Engineer: The target is a bacterial Peptidase M15A C-terminal domain-containing protein.

Target sequence: MFYEPKKFTVKELVPPEVYEARGEKALELIDVRIVMILDHLREKLDKPITVNSWSWGGHYSQSGLRDVGHYGSSEKYFNSFSQHKYGRGVDFRVKGMTAEEVRQYIYDHKDEGALKYVTFVEEDVSWVHVDVRNCERITRWSPDRGFLERL

Starting minibinder: VEKPINVIVEEENGKIVYRESNSDDDSLGNPKEIYISDKPFSELSEEDILKIVEEFAKKNGFSEIEVVQAYRDKDFAIVGFIPKSPEEYARIR

Structure prediction before any mutation:
């Protein structure tokens, strides 16, 4: 079945230089499960979700796909294994909810619809990071505490 | 992390065309092939689009494929696949 993106534009998911080079076809660089997860959350929470904001004058440009500009050099880019580099991770904020509240929603609903694709969640940050890496789900990781109990 | 081969299917100058997506962001580099069709892109079914991708795969030496990603927009479709054969899979690693 072909997936049709519902709630997020390509500009919201890729950096400005990538969009300039590829236009709407930059969608190919984003794992379809990431788009499905975002659409699911947007529908179920029924609240604005911000990924990138550069297309309307905001400061976020690397919250979906990350290009060389995020890393500052080609060497750092090529050495990175971030899921964002591969279009398999996304950072976002939900208006009216804390990152902790959104993470708890994801955990409570982890087997529903597209949320079953979430395998990895970052903890202890002011945004929500989810990705679809090949690991036992749901692996939780904190920059300050390391790996936490799996859910 | 396994990166699929992405095929873009679209209409250009009244013809159905398909190509592999650029791996290095060079928008001028990927050749387009024409698919002979009695239907415009807007009338292609998902099955029709998958047949186009199978033709691409056959021309490029992939005998059996697994589709792992498929997007459809009003003006184009993107289908990502990986080869099922270990030998063919090794060619893209």

All structures and outcomes here are computed predictions, not measurements, and real binding may differ.

What does S21H/Q69I do to the starting binder?

Analyst: It ranks far worse. Binder loop residue S21 originally hydrogen-bonds to target E28, while Q69, on the binder's third strand, rests against target V32 and bonds to its backbone. Isoleucine's side chain cannot make that bond, but the variant has no reliable placement, and either mutation could be responsible.

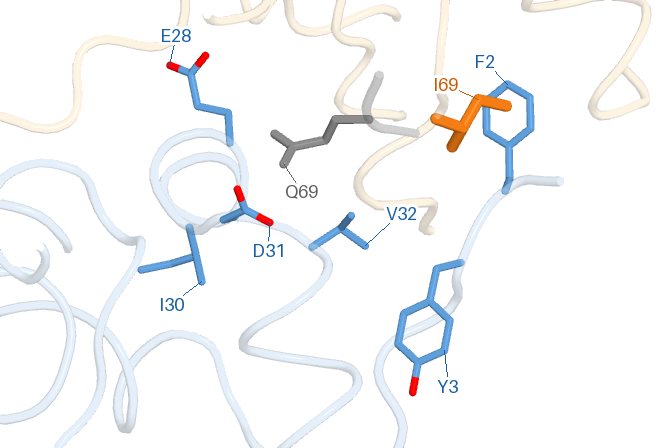
Q69I overlaid on the earlier pose, with the old side chain gray, the new one orange, and target F2, Y3, E28 and I30 to V32 blue. In every panel, a dashed line is a polar contact in that particular model; some don't hold up in repeat predictions, and the text doesn't count them.

Engineer: What about F76M/I78L?

Analyst: Predicted affinity falls far below that of the start. Binder F76, in a loop, lies against target E24 and K25, and binder I78, on the fourth strand, meets target L27 and E28. Both replacements remain hydrophobic, so shape may matter, though their contacts are too uncertain to tell.

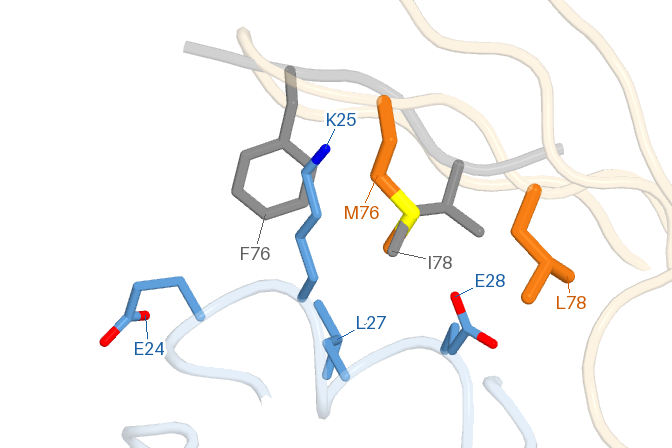
F76M/I78L beside target E24, K25, L27 and E28.

Engineer: And V1T/N6Y?

Analyst: Predicted binding is about unchanged, so the start remains the best design so far. The binder's first residue loses its contact with target R88. On the first strand, tyrosine trades N6's hydrogen bonds to target E28 for packing, while binder S23 gains a backbone bond to target R22. Gains and losses may cancel.

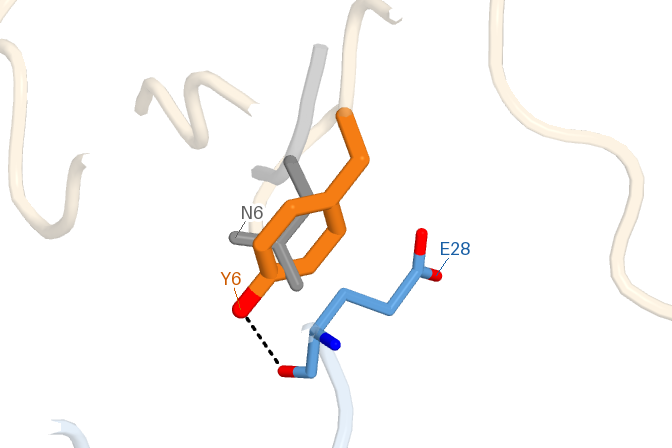
N6Y beside target E28.

Engineer: How does D25I fare?

Analyst: It ranks better and is carried forward. In this binder loop, aspartate only grazes target R22, and isoleucine makes no consistent contact, so the contacts leave the gain unexplained.

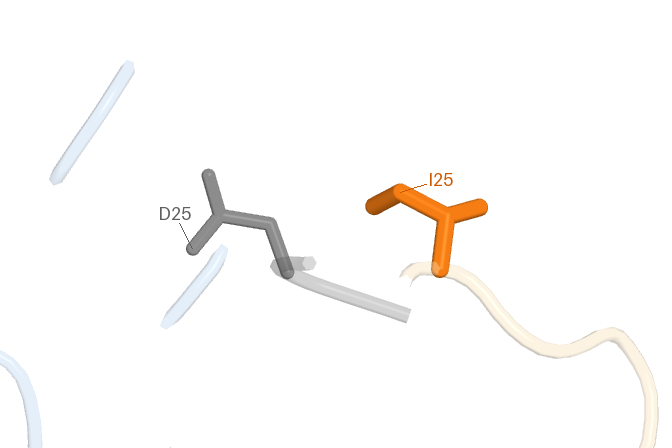
D25I with the old binder overlaid on the new pose and no target residue near enough to draw.

Engineer: What if N6R/I78L is added to that?

Analyst: Predicted binding is weaker. Beforehand, binder N6 hydrogen-bonds to target E28, and binder I78 sits against target L27 and E28. The pair thus alters two neighbours of one glutamate, but no dependable pose shows how the replacements sit.

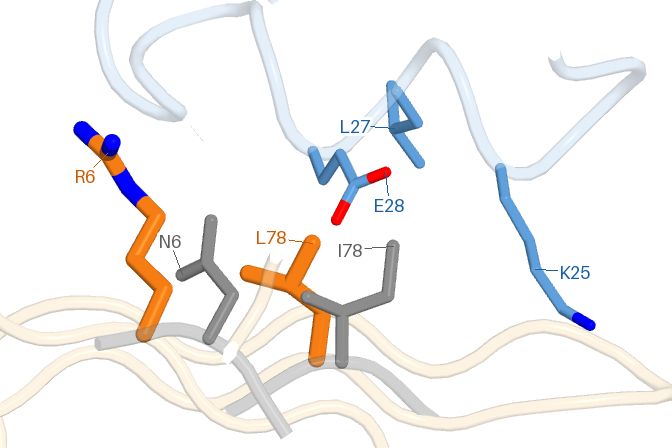
N6R/I78L near target K25, L27 and E28.

Engineer: And N6R without I78L?

Analyst: It also ranks worse than the D25I design. Arginine bonds to the backbone of target E28, replacing asparagine's side-chain bond and packing there. Binder I25 and Y71 gain contacts, but binder Q69 loses its bond to the target V32 backbone. The longer side chain may disturb its neighbours in this setting.

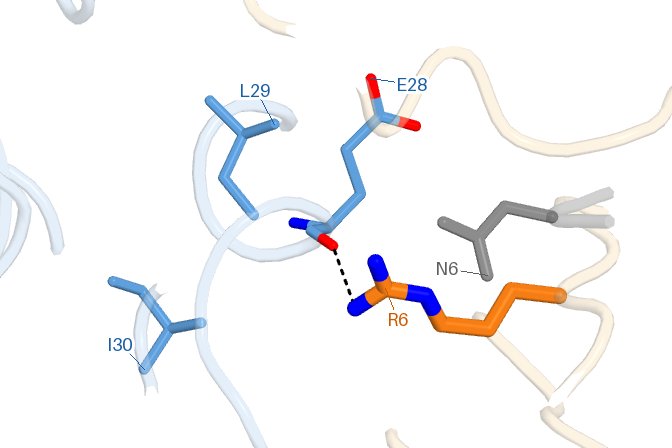
N6R beside target E28, L29 and I30.

Engineer: What does D26L/Q69N do to the D25I design?

Analyst: Predicted affinity rises, and both mutations are kept. Binder loop residue D26 has no stable partner, whereas leucine reaches target E17 and V18, plausibly covering nonpolar helix surface. The shorter amide of binder N69 preserves the packing and backbone bond at target V32, and binder L28 now meets target K25. The trial does not separate the two mutations' contributions.

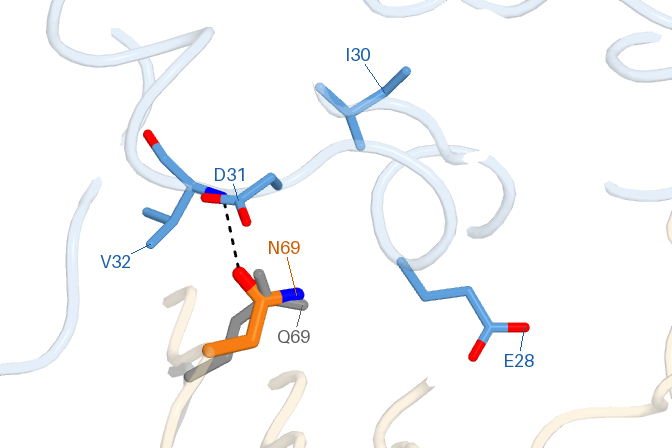
Q69N among target E28, I30, D31 and V32.

Engineer: From there, what about S21L/N69H?

Analyst: That is predicted to impair binding severely, with no trustworthy pose. Leucine cannot reproduce binder S21's hydrogen bond to target E28, and histidine may fit poorly where binder N69 meets the target V32 backbone. These positions again change together, so the cause stays open.

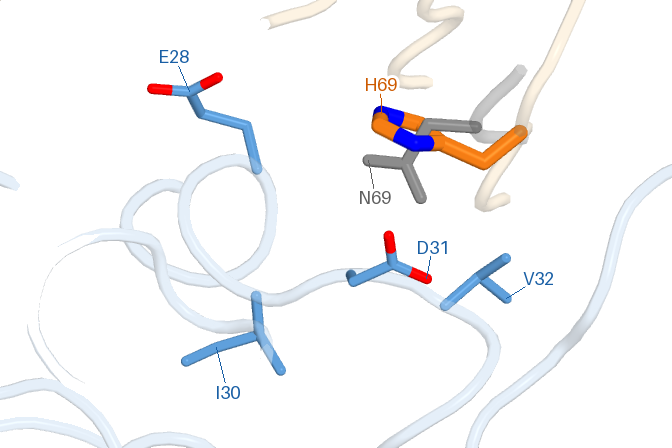
N69H among target E28, I30, D31 and V32.

Engineer: How about E10P/E46F?

Analyst: It ranks far below the best design so far. Binder E10, on the first strand, forms a salt bridge with target K25. Binder E46, on the first helix, touches target M1 and F2 and bonds to the latter's backbone. The variant cannot be placed reliably, but proline removes the charge and may distort the strand, while phenylalanine's ring cannot supply that bond.

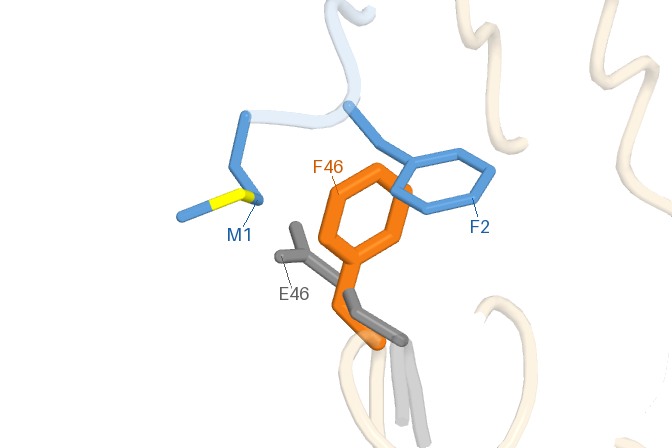
E46F overlaid on the earlier pose, beside target M1 and F2.

Engineer: What happens with A70I?

Analyst: Predicted affinity falls steeply. Binder A70, on the third strand, nestles against target F2 and pairs backbone to backbone with target Y3. The new contacts are uncertain, but a bulkier side chain probably prevents this close approach.

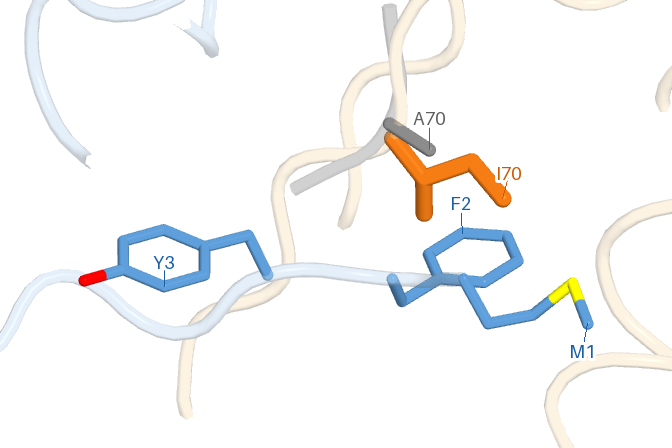
A70I overlaid on the earlier pose, with target M1, F2 and Y3.

Engineer: And E10D/A70L?

Analyst: Predicted binding is again far weaker, and no convincing pose emerges. Aspartate keeps binder E10's charge but has less reach toward target K25. Leucine adds bulk beside target F2, which fits the crowding inferred for A70I, although either mutation could contribute.

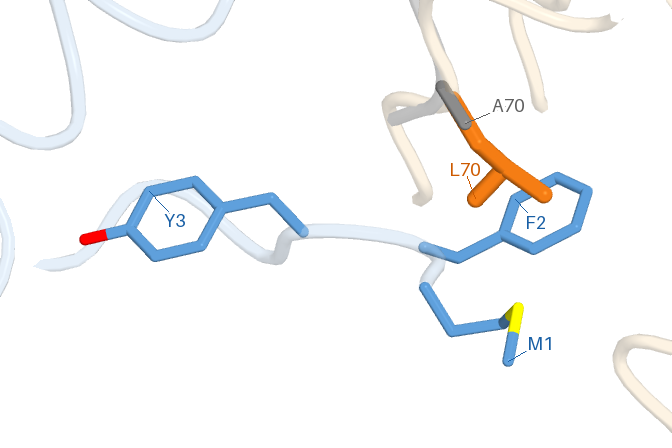
A70L overlaid on the earlier pose, with target M1, F2 and Y3.

Engineer: What does E10Y do alone?

Analyst: It ranks far worse. Tyrosine lies against target K25, but the salt bridge is gone. Binder N6 also loses its bond to the target E28 backbone, and binder L26 leaves target E17. A new salt bridge from binder R19 to target E28 does not compensate, suggesting that charge pairing with the lysine matters.

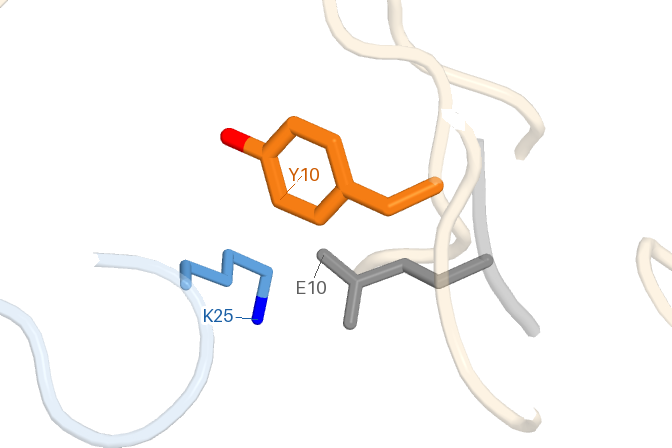
E10Y beside target K25.

Engineer: How does L26F/D73L compare with the best design so far?

Analyst: It is predicted to improve binding and takes over as the best design so far. Binder F26 keeps leucine's contacts with target E17 and V18 and extends to target D67 and V68. In another binder loop, L73 meets target L27, where aspartate has no lasting contact. Either or both may help by burying more nonpolar surface.

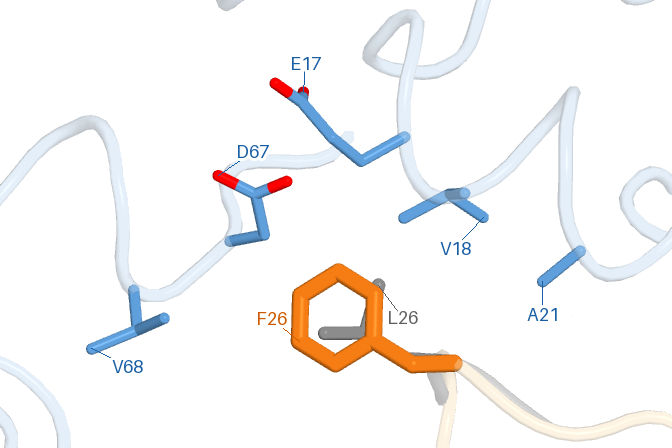
L26F among target E17, V18, A21, D67 and V68.

Engineer: What does N6R/I78L do on this background?

Analyst: Here predicted binding is stronger, and the pair is kept. Binder R6 gives up asparagine's bond to the target E28 side chain, retains the backbone bond and packing, and reaches target L29. Binder L78 adds target K25 to its contacts with L27 and E28. Binder N69 also gains bonds to the backbones of target E28 and I30 and touches D31. Since the same pair ranks worse on the D25I design, its effect appears to depend on the intervening mutations at 26, 69 and 73.

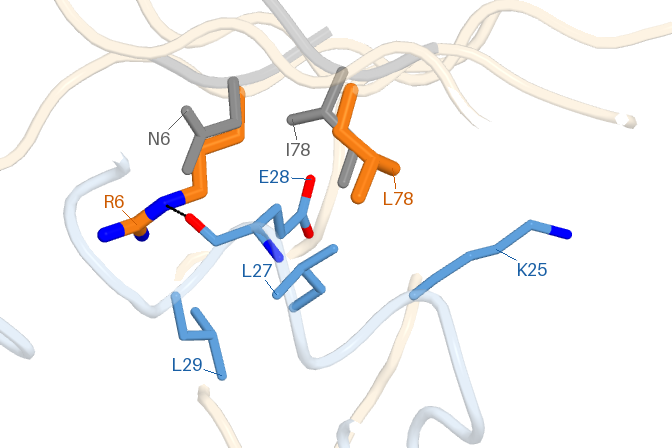
N6R/I78L beside target K25, L27, E28 and L29.

Engineer: And adding E2N/A77E?

Analyst: Predicted affinity falls sharply. Binder loop residue 2 loses a glancing contact with target R88, while residue 77, on the fourth strand, only brushes target F2 before and after. Elsewhere, binder V1 loses target Y86, binder R6 loses target L29, and binder N69 loses its bond to target E28. The direct contacts do little to explain so large a drop.

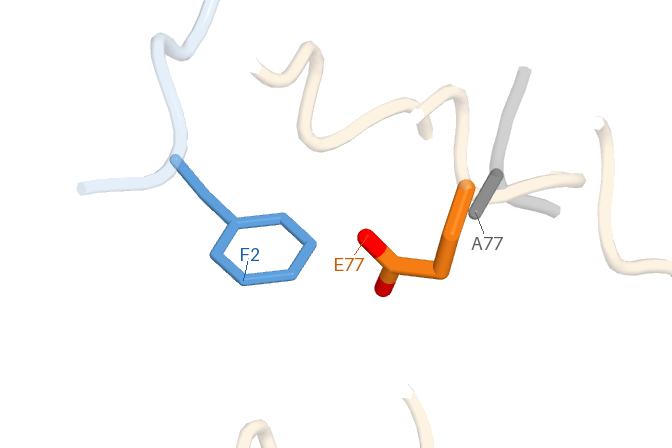
A77E beside target F2.

Engineer: Which design ranks best overall?

Analyst: The one carrying N6R/D25I/D26F/Q69N/D73L/I78L, which ranks far better than the start and has a confidently predicted interface.

Its sequence: VEKPIRVIVEEENGKIVYRESNSDIFSLGNPKEIYISDKPFSELSEEDILKIVEEFAKKNGFSEIEVVNAYRLKDFALVGFIPKSPEEYARIR

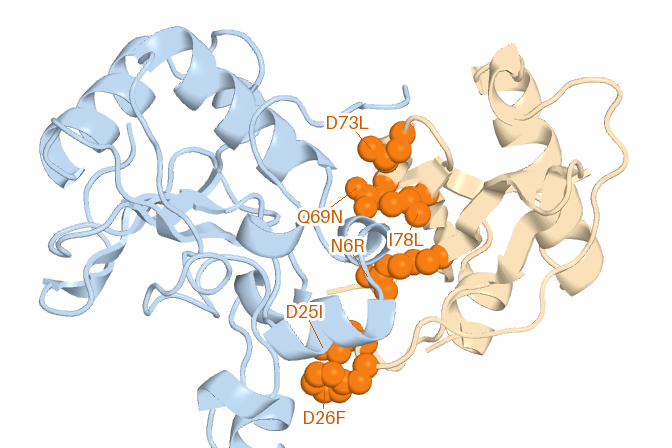
The whole final complex, with the target pale blue, the binder pale orange and side chains that differ from the start as orange spheres.

Engineer: What does this target want from a binder?

Analyst: The predictions favor backbone pairing of binder A70 and R72 with target Y3, while binder E46, I49, L50 and V79 surround target F2. Binder Y71 supplies an aromatic ring against target P5, L27, V32 and V35, and an amide at binder position 69 bonds to the nearby target backbone.

Around target K25 and E28, they favor a binder with glutamate at 10, a small hydrogen-bonding residue at 21 and hydrophobic side chains at 76 and 78, though the evidence for the last three comes from paired mutations. Hydrophobic residues are preferred to aspartate at binder loop positions 25, 26 and 73, with only D25I tested alone. N6R/I78L is favored only once the other retained mutations are present.

The predictions argue against bulk at binder position 70, giving up the salt bridge at 10, replacing both the serine at 21 and the amide at 69, and the pairs F76M/I78L and E2N/A77E.